# Mutations in a minibinder designed against methylmalonyl-CoA epimerase

The starting design was an 81-residue helical minibinder that rested its second and fourth helices against a bacterial methylmalonyl-CoA epimerase. All structures and binding outcomes described here were computed, and none was measured.

Target sequence: MSNNGFPEALAALPAGTAGHVDHIGVAVPDLEQALVLYRDLLGLELERIEEVPQENVRVAFLKLDRQGGPGHLELLAPMSENGAIAAFIAKRGPGLHHVAVAARDVPLVLERCREAGLALIDQSPRLGAGGKQIAFVHPKGTGGVLLEICGPGPA

Starting binder sequence: MSLKEEVEELLEKVMEHIGEIGGIRGFRLTDLAEDFLESGDEEMLKILLKVLRSFDEKDDEEFEKLFKEFMRLAIKKKRAQ

Here is the predicted structure of the unmutated complex.
């Protein structure tokens, strides 16, 4: 089934809208050092750490809602000096990398972004991890935010 | 046609499919491409042209090699500023 862990309340929203923040990606130079702030000081629950060798990143997934609500903070640390996250940090410093919003109808939201004149990185949705649909919108026109639209896979 | 113009033309062509390399990498490549087009850095524009050609020609192995080199050089340039 294609709900992929998205809350049932998402299905009740107008199809062309976003429901909540699915995750926030933060580029950090060192994962263990960043965890001192987010896990140890702020108390966010570290769910898991994954390596994504294809992207040269280590990702820490921290739950944003300690009462079980949706949303994660994703800390993105470079595994090597030659990857896109390392290049982001070299140009912009560490910090906010992207915001992902959940939508029940990813293709429709993406089409609305196109009709509004936003620059798209993905011209159509792709399948992501766990069978989710995902699509990225370029920061031009969004106020400088790399925006990810994500949602349940096709029915 | 100038180097800058060649890069601009090819970048425009490949933008329809740049998401195939991923949202993180697609953002990084296009953002850096605009920087080096604006600054006129010929060294970076030459390797960027090769990156874009390899992507356009669907030479995946060559693209991955050149992408890593472009990132490495871009990082070196940004750190020197």
């Amino acid at each position: 089934m294609s709900n992929n862990g998205f809350p049932e309340a998402l299905a009740a929203l107008p199809a062309g809208t976003a429901g909540h923040v699915d995750h926030i990606g933060v580029a950090v130079p060192d994962l263990e050092q960043a965890l001192v702030l987010y896990r140890d000081l702020l108390g966010l629950e570290l769910e898991r750490i994954e390596e994504v060798p294809q992207e040269n990143v280590r990702v820490a997934f921290l739950k944003l809602d300690r009462q079980g609500g949706p949303g994660h903070l994703e800390l993105l640390a470079p595994m090597s000096e030659n990857g896109a996250i390392a290049a982001f940090i070299a140009k912009r410093g560490p910090g906010l990398h992207h915001v992902a919003v959940a939508a029940r109808d990813v293709p429709l939201v993406l089409e609305r972004c196109r009709e509004a004149g936003l620059a798209l990185i993905d011209q159509s949705p792709r399948l992501g991890a766990g069978g989710k649909q995902i699509a990225f919108v370029h920061p031009k026109g969004t106020g400088g935010v790399l925006l990810e639209i994500c949602g349940p896979g096709p029915a | 046609m100038s180097l800058k113009e060649e890069v601009e033309e090819l970048l425009e062509k490949v933008m329809e499919h740049i998401g195939e390399i991923g949202g993180i990498r697609g953002f990084r490549l296009t953002d850096l491409a605009e920087d080096f087009l604006e600054s006129g850095d010929e060294e970076m524009l030459k390797i960027l042209l090769k990156v874009l050609r390899s992507f356009d020609e669907k030479d995946d192995e060559e693209f991955e090699k050149l992408f890593k080199e472009f990132m490495r050089l871009a990082i070196k340039k940004k750190r020197a500023q």

On binder helix 2, I24 lay against target I85 and H97, and F27 against target F88, P139 and L146. Salt bridges surrounded this core, joining binder R25 to target E55, binder D31 to target K91 and R92, binder E34 to target K140, and binder D35 to target K91. From helix 4, binder M71, R72, I75 and K78 covered the target surface between N82 and K91.

## Step 1: I18->M + E34->D

With I18->M + E34->D, predicted binding was weaker than for the starting design. Binder loop position 18 only grazed target I121 with either side chain, and the shorter acid at 34 still paired with target K140. A few contacts appeared elsewhere, so the contacts did not explain the decline.

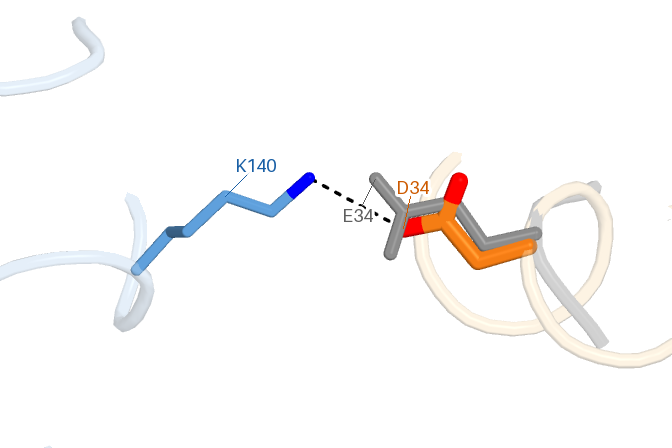
Binder E34->D beside target K140, with the old side chain in gray, the new one in orange and the target in blue. Dashes in these pictures mark polar contacts in a single prediction; the discussion ignores those that don't recur across predictions.

## Step 2: E16->H + G22->D

The pair E16->H + G22->D ranked far lower than the start. Both loop residues had been peripheral, E16 near target Q123 and G22 near target R126, yet the mutant could not be placed reliably. The loop may have needed the conformational freedom of glycine, but neither mutation was tested alone.

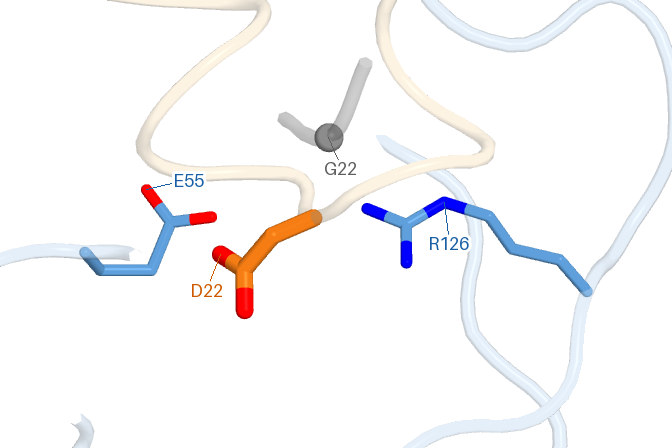
Binder G22->D with target E55 and R126.

## Step 3: I24->V

On its own, I24->V lowered predicted affinity. Valine, one carbon smaller, still reached target I85 and H97 from helix 2, and added packing and a backbone hydrogen bond with target E55. These contacts gave no clear reason for the loss.

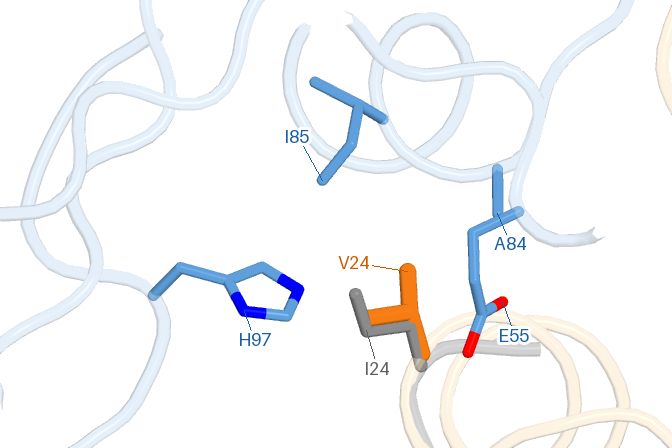
Binder I24->V among target E55, A84, I85 and H97.

## Step 4: R25->K + L32->Y + I75->Y

The modelled interaction became much weaker with R25->K + L32->Y + I75->Y. Binder R25 had paired with target E55, L32 had skimmed target A87 and K91, and I75 had sat on target A86, A87 and A90. No dependable pose remained. Tyrosine may have been too bulky for that close-fitting alanine patch, although any of the mutations could have contributed.

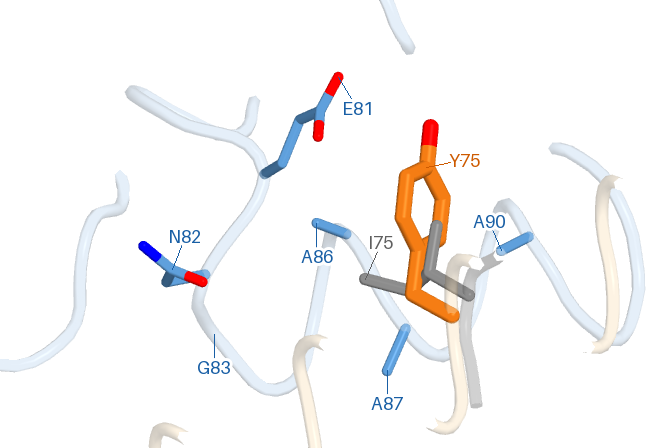
Binder I75->Y near target A86, A87 and A90.

## Step 5: M71->A

The single mutation M71->A made predicted binding much weaker. Methionine had extended from helix 4 to lie against target N82, whereas alanine scarcely reached target N82 and G83. Small gains elsewhere did not compensate, suggesting that side-chain packing against this target loop mattered.

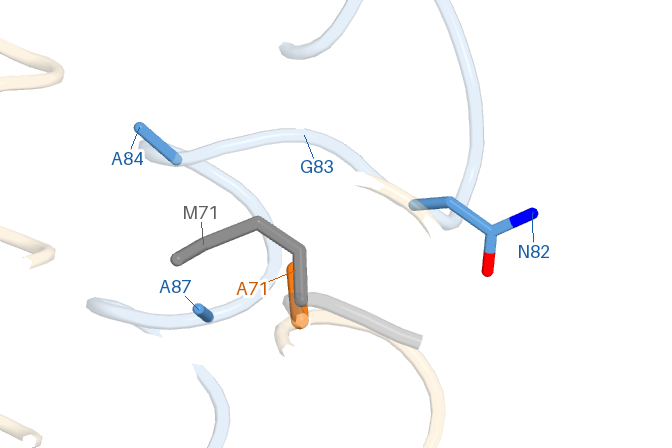
Binder M71->A with target N82, G83, A84 and A87.

## Step 6: G19->H + L32->Y

Predicted affinity fell sharply with G19->H + L32->Y. The backbone of binder loop residue G19 had hydrogen-bonded to target I121 and R126, and histidine lost these bonds. Binder Y32 gained packing on target A87 and a hydrogen bond to its backbone, while binder I24 shifted from target H97 to F136 and L146. Loss of the loop's anchor was a plausible cause, though it was not isolated.

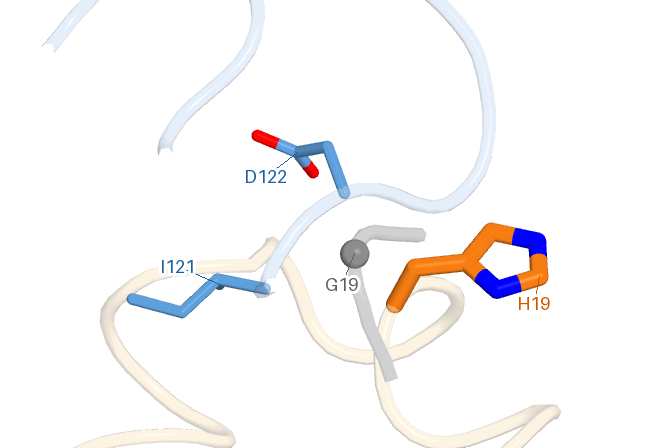
Binder G19->H beside target I121 and D122.

## Step 7: D31->E + L32->K

Together, D31->E + L32->K ranked far below the start. Binder D31 had bridged target K91 and R92, with L32 at the edge of that site, and the mutant had no trustworthy placement. The longer acid may have fitted poorly, or the added lysine may have been repelled by the basic patch.

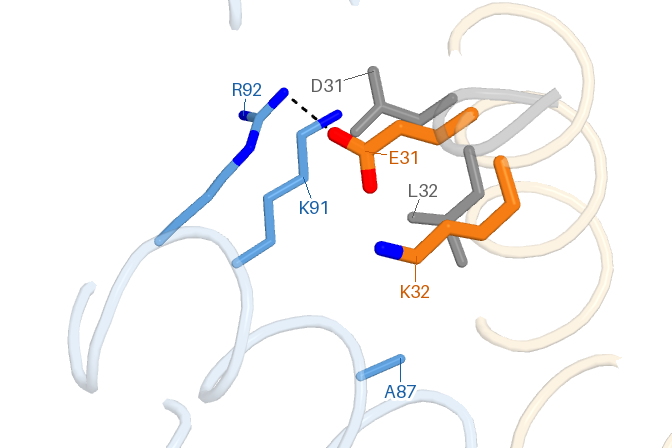
Binder D31->E + L32->K with target A87, K91 and R92.

## Step 8: I75->W

With I75->W alone, predicted binding was much weaker. Isoleucine had fitted between binder helix 4 and target A86, A87 and A90, but with tryptophan the binder's position became uncertain. The large ring was probably hard to accommodate where the helices approached closely.

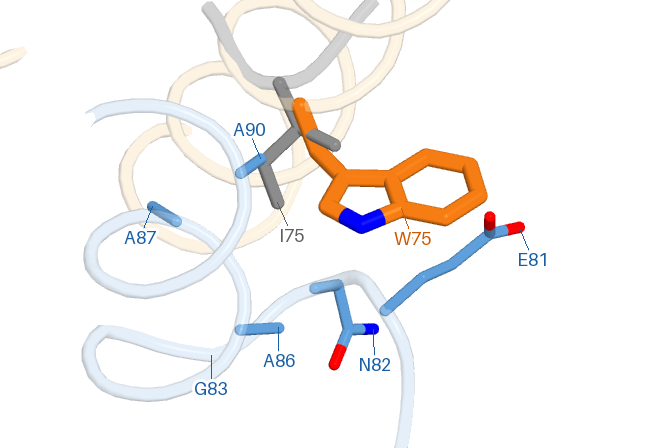
Binder I75->W near target A86, A87 and A90.

## Step 9: D35->E

The conservative mutation D35->E weakened the modelled interaction. Either acid formed a salt bridge from helix 2 to target K91, so the contacts left the difference unexplained. Glutamate is more flexible and may have cost more to hold in place.

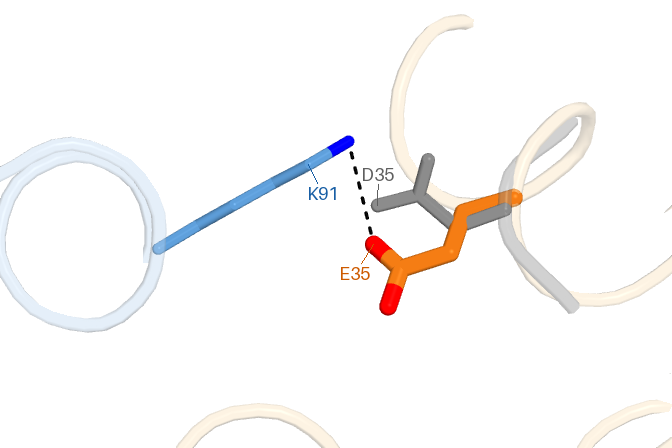
Binder D35->E beside target K91.

## Step 10: D31->G

After D31->G, predicted affinity was far lower, and the start remained the best design so far. Glycine removed the carboxylate that had paired with target K91 and R92, and no reliable complex emerged. This pointed to the importance of those salt bridges, although glycine could also have destabilized helix 2.

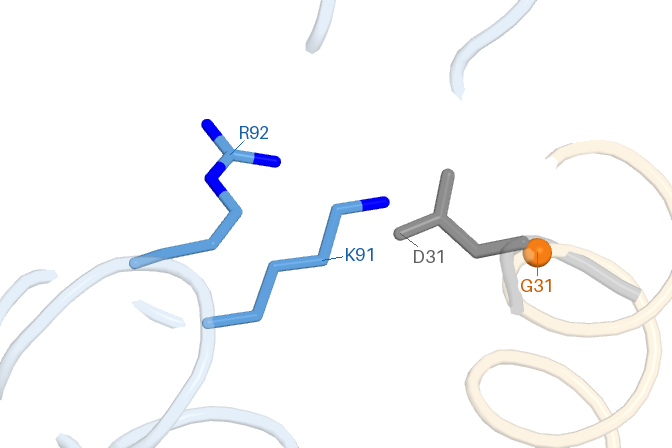
Binder D31->G with target K91 and R92.

## Step 11: G26->A

With G26->A, predicted binding was stronger, and the mutation was carried forward. Glycine had made no consistent target contact, and alanine only brushed target I121. Binder E20 gained a backbone hydrogen bond to target Q54, but that bond had also appeared in lower-ranked variants. Alanine favors helices, so a steadier helix 2 was the likelier explanation.

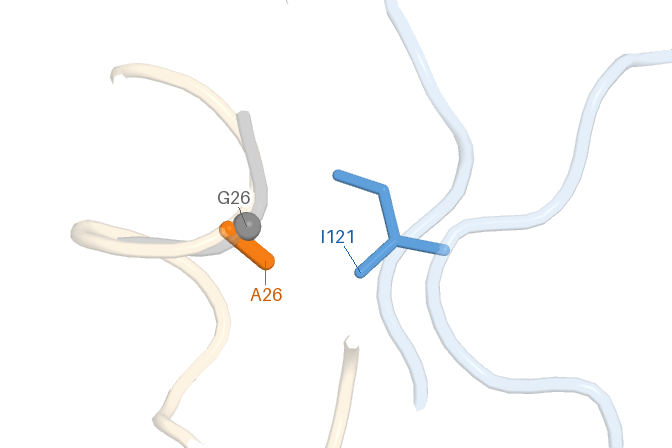
Binder G26->A beside target I121.

## Step 12: R25->K + D31->V

Adding R25->K + D31->V to the A26 design made the modelled interaction much weaker. Lysine preserved the arginine's hydrogen bonds with target Q54 and E55, but lost its packing on target Q54 and A84. Valine gave up the salt bridges to target K91 and R92 and hardly met the surface. That loss of charge was consistent with step 10, though the lysine may have contributed.

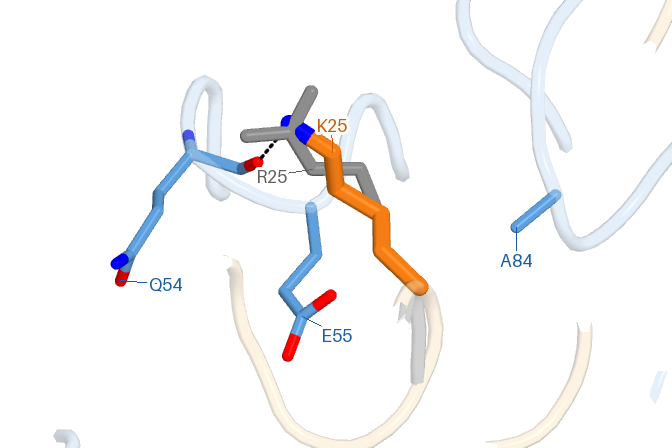
Binder R25->K with target Q54, E55 and A84.

## Step 13: I24->V + R28->I

The combination I24->V + R28->I ranked higher and became the best design so far. Binder R28 had lain on target A84, A87 and F88 while holding a positive charge near target K91 and R92. Isoleucine kept the packing without the charge, and binder D31 gained packing and a backbone hydrogen bond with target K91. Binder V24 still met target I85 and H97. Because I24->V alone had ranked lower, relief of repulsion at 28 was the more plausible benefit, although that earlier test lacked A26.

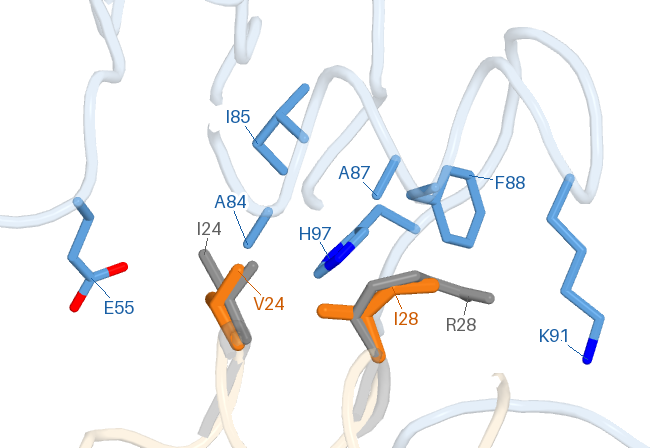
Binder I24->V + R28->I among target A84, I85, A87, F88, K91 and H97.

## Step 14: M15->H + I75->W

Predicted affinity was lower with M15->H + I75->W, and neither was kept. Position 15, on binder helix 1, stayed in marginal contact with target L120 and Q123. Tryptophan found a place this time, on target E81, A86 and A90, but the contact with target A87 disappeared, as did a salt bridge from binder R79 to target E81. Bulk at 75 again seemed unfavorable, though its share was uncertain.

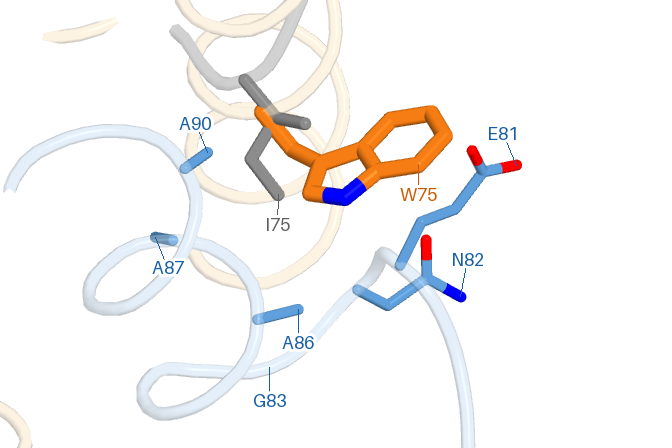
Binder I75->W with target E81, A86, A87 and A90.

## Step 15: D31->N + E34->D + M71->R

The variant D31->N + E34->D + M71->R ranked far below the best design so far. It neutralized the partner of target K91 and R92, shortened the partner of target K140, and put a charge where methionine had rested on target N82 and G83. Its pose was unresolved, and the separate effects could not be distinguished.

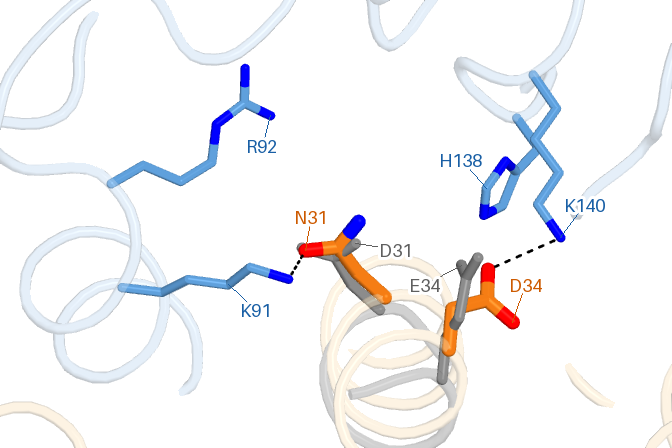
Binder D31->N + E34->D with target K91, R92, H138 and K140.

## Step 16: I28->Q + I75->T + K78->Y

The modelled interaction grew stronger with I28->Q + I75->T + K78->Y, and all three were retained. Glutamine, also uncharged, maintained the packing on target A84, A87 and F88. The compact threonine kept contact with target A90 and traded packing on target A86 and A87 for a hydrogen bond to the A87 backbone. Tyrosine lay on target A90 and K91 as lysine had, but without a positive charge. Binder M71 also reached target A84, and binder R72 formed a backbone hydrogen bond with target E81. Helix 4 may have seated more closely, but no single mutation could be credited.

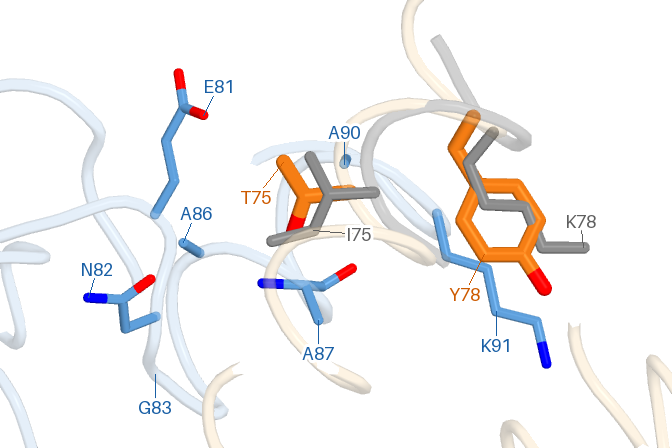
Binder I75->T + K78->Y near target A86, A87, A90 and K91.

## Step 17: F27->M + R72->H

Predicted binding was essentially unchanged by F27->M + R72->H, so the pair was not adopted. Methionine occupied the phenylalanine's site on target F88, P139 and L146, touching target H97 instead of H138. Histidine lost the backbone hydrogen bond to target E81 but rested against target E81 and N82. Both mutations may have been tolerated, or their effects may have cancelled.

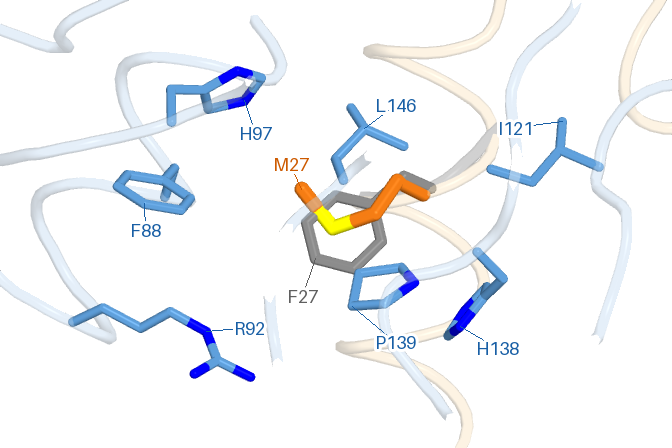
Binder F27->M among target F88, H97, H138, P139 and L146.

## Step 18: G23->I + D31->Y

With G23->I + D31->Y, predicted affinity was much lower. Where glycine had made only glancing contact from helix 2, isoleucine packed against target I134 and F136 and formed a backbone hydrogen bond to target E55. Tyrosine lay against target K91 and R92 without the salt bridges, while binder V24 left target H97 and binder R72 left target E81. The added packing apparently could not offset these losses.

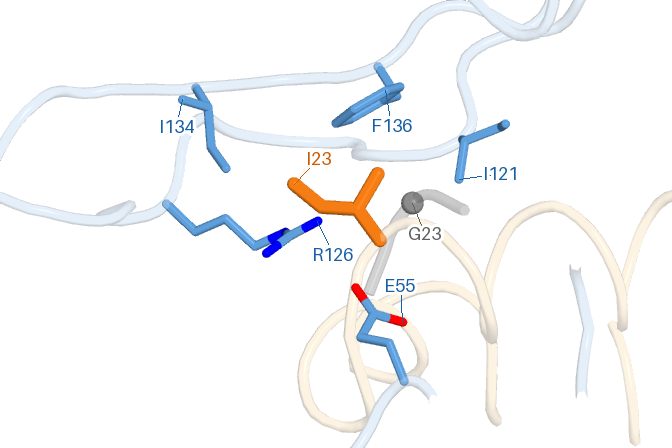
Binder G23->I with target E55, I121, I134 and F136.

## The final design and what the target favors

The best design overall came from step 16 and ranked far higher than the start, from which it differed by I24->V + G26->A + R28->Q + I75->T + K78->Y.

Final binder sequence: MSLKEEVEELLEKVMEHIGEIGGVRAFQLTDLAEDFLESGDEEMLKILLKVLRSFDEKDDEEFEKLFKEFMRLATKKYRAQ

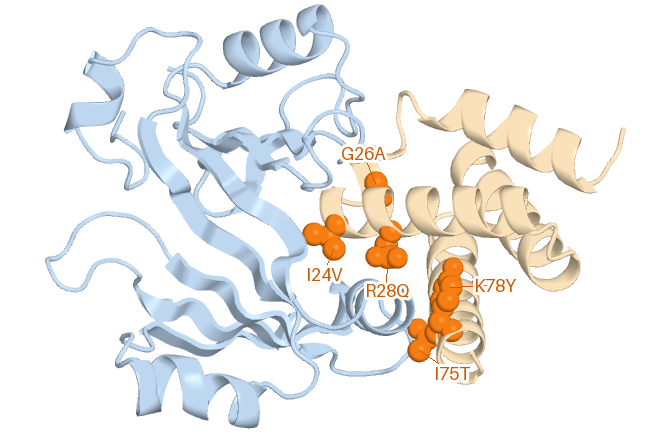
The final complex, with the target in pale blue, the binder in pale orange and side chains that differ from the start as orange spheres.

The predictions most consistently favored aspartate at binder position 31, facing target K91 and R92. Every variant that replaced it ranked far lower, although only glycine was tested alone. They also favored keeping binder D35 near target K91 and, on evidence from combined mutations, binder E34 and R25 opposite target K140 and E55, respectively. Beside the target's basic patch, the preferred design had uncharged side chains that still packed at binder positions 28 and 78.

In the core, the predictions favored hydrophobic residues at binder positions 24 and 27, with some apparent latitude at 27, and alanine over glycine at 26. On helix 4, they favored methionine at 71 against the target's N82 loop and a compact residue at 75 against its alanine patch. The changes to avoid, by these predictions, were removal of the acid at 31, truncation at 71, large aromatic rings at 75 and, less certainly, replacement of the binder's loop glycines G19 and G22.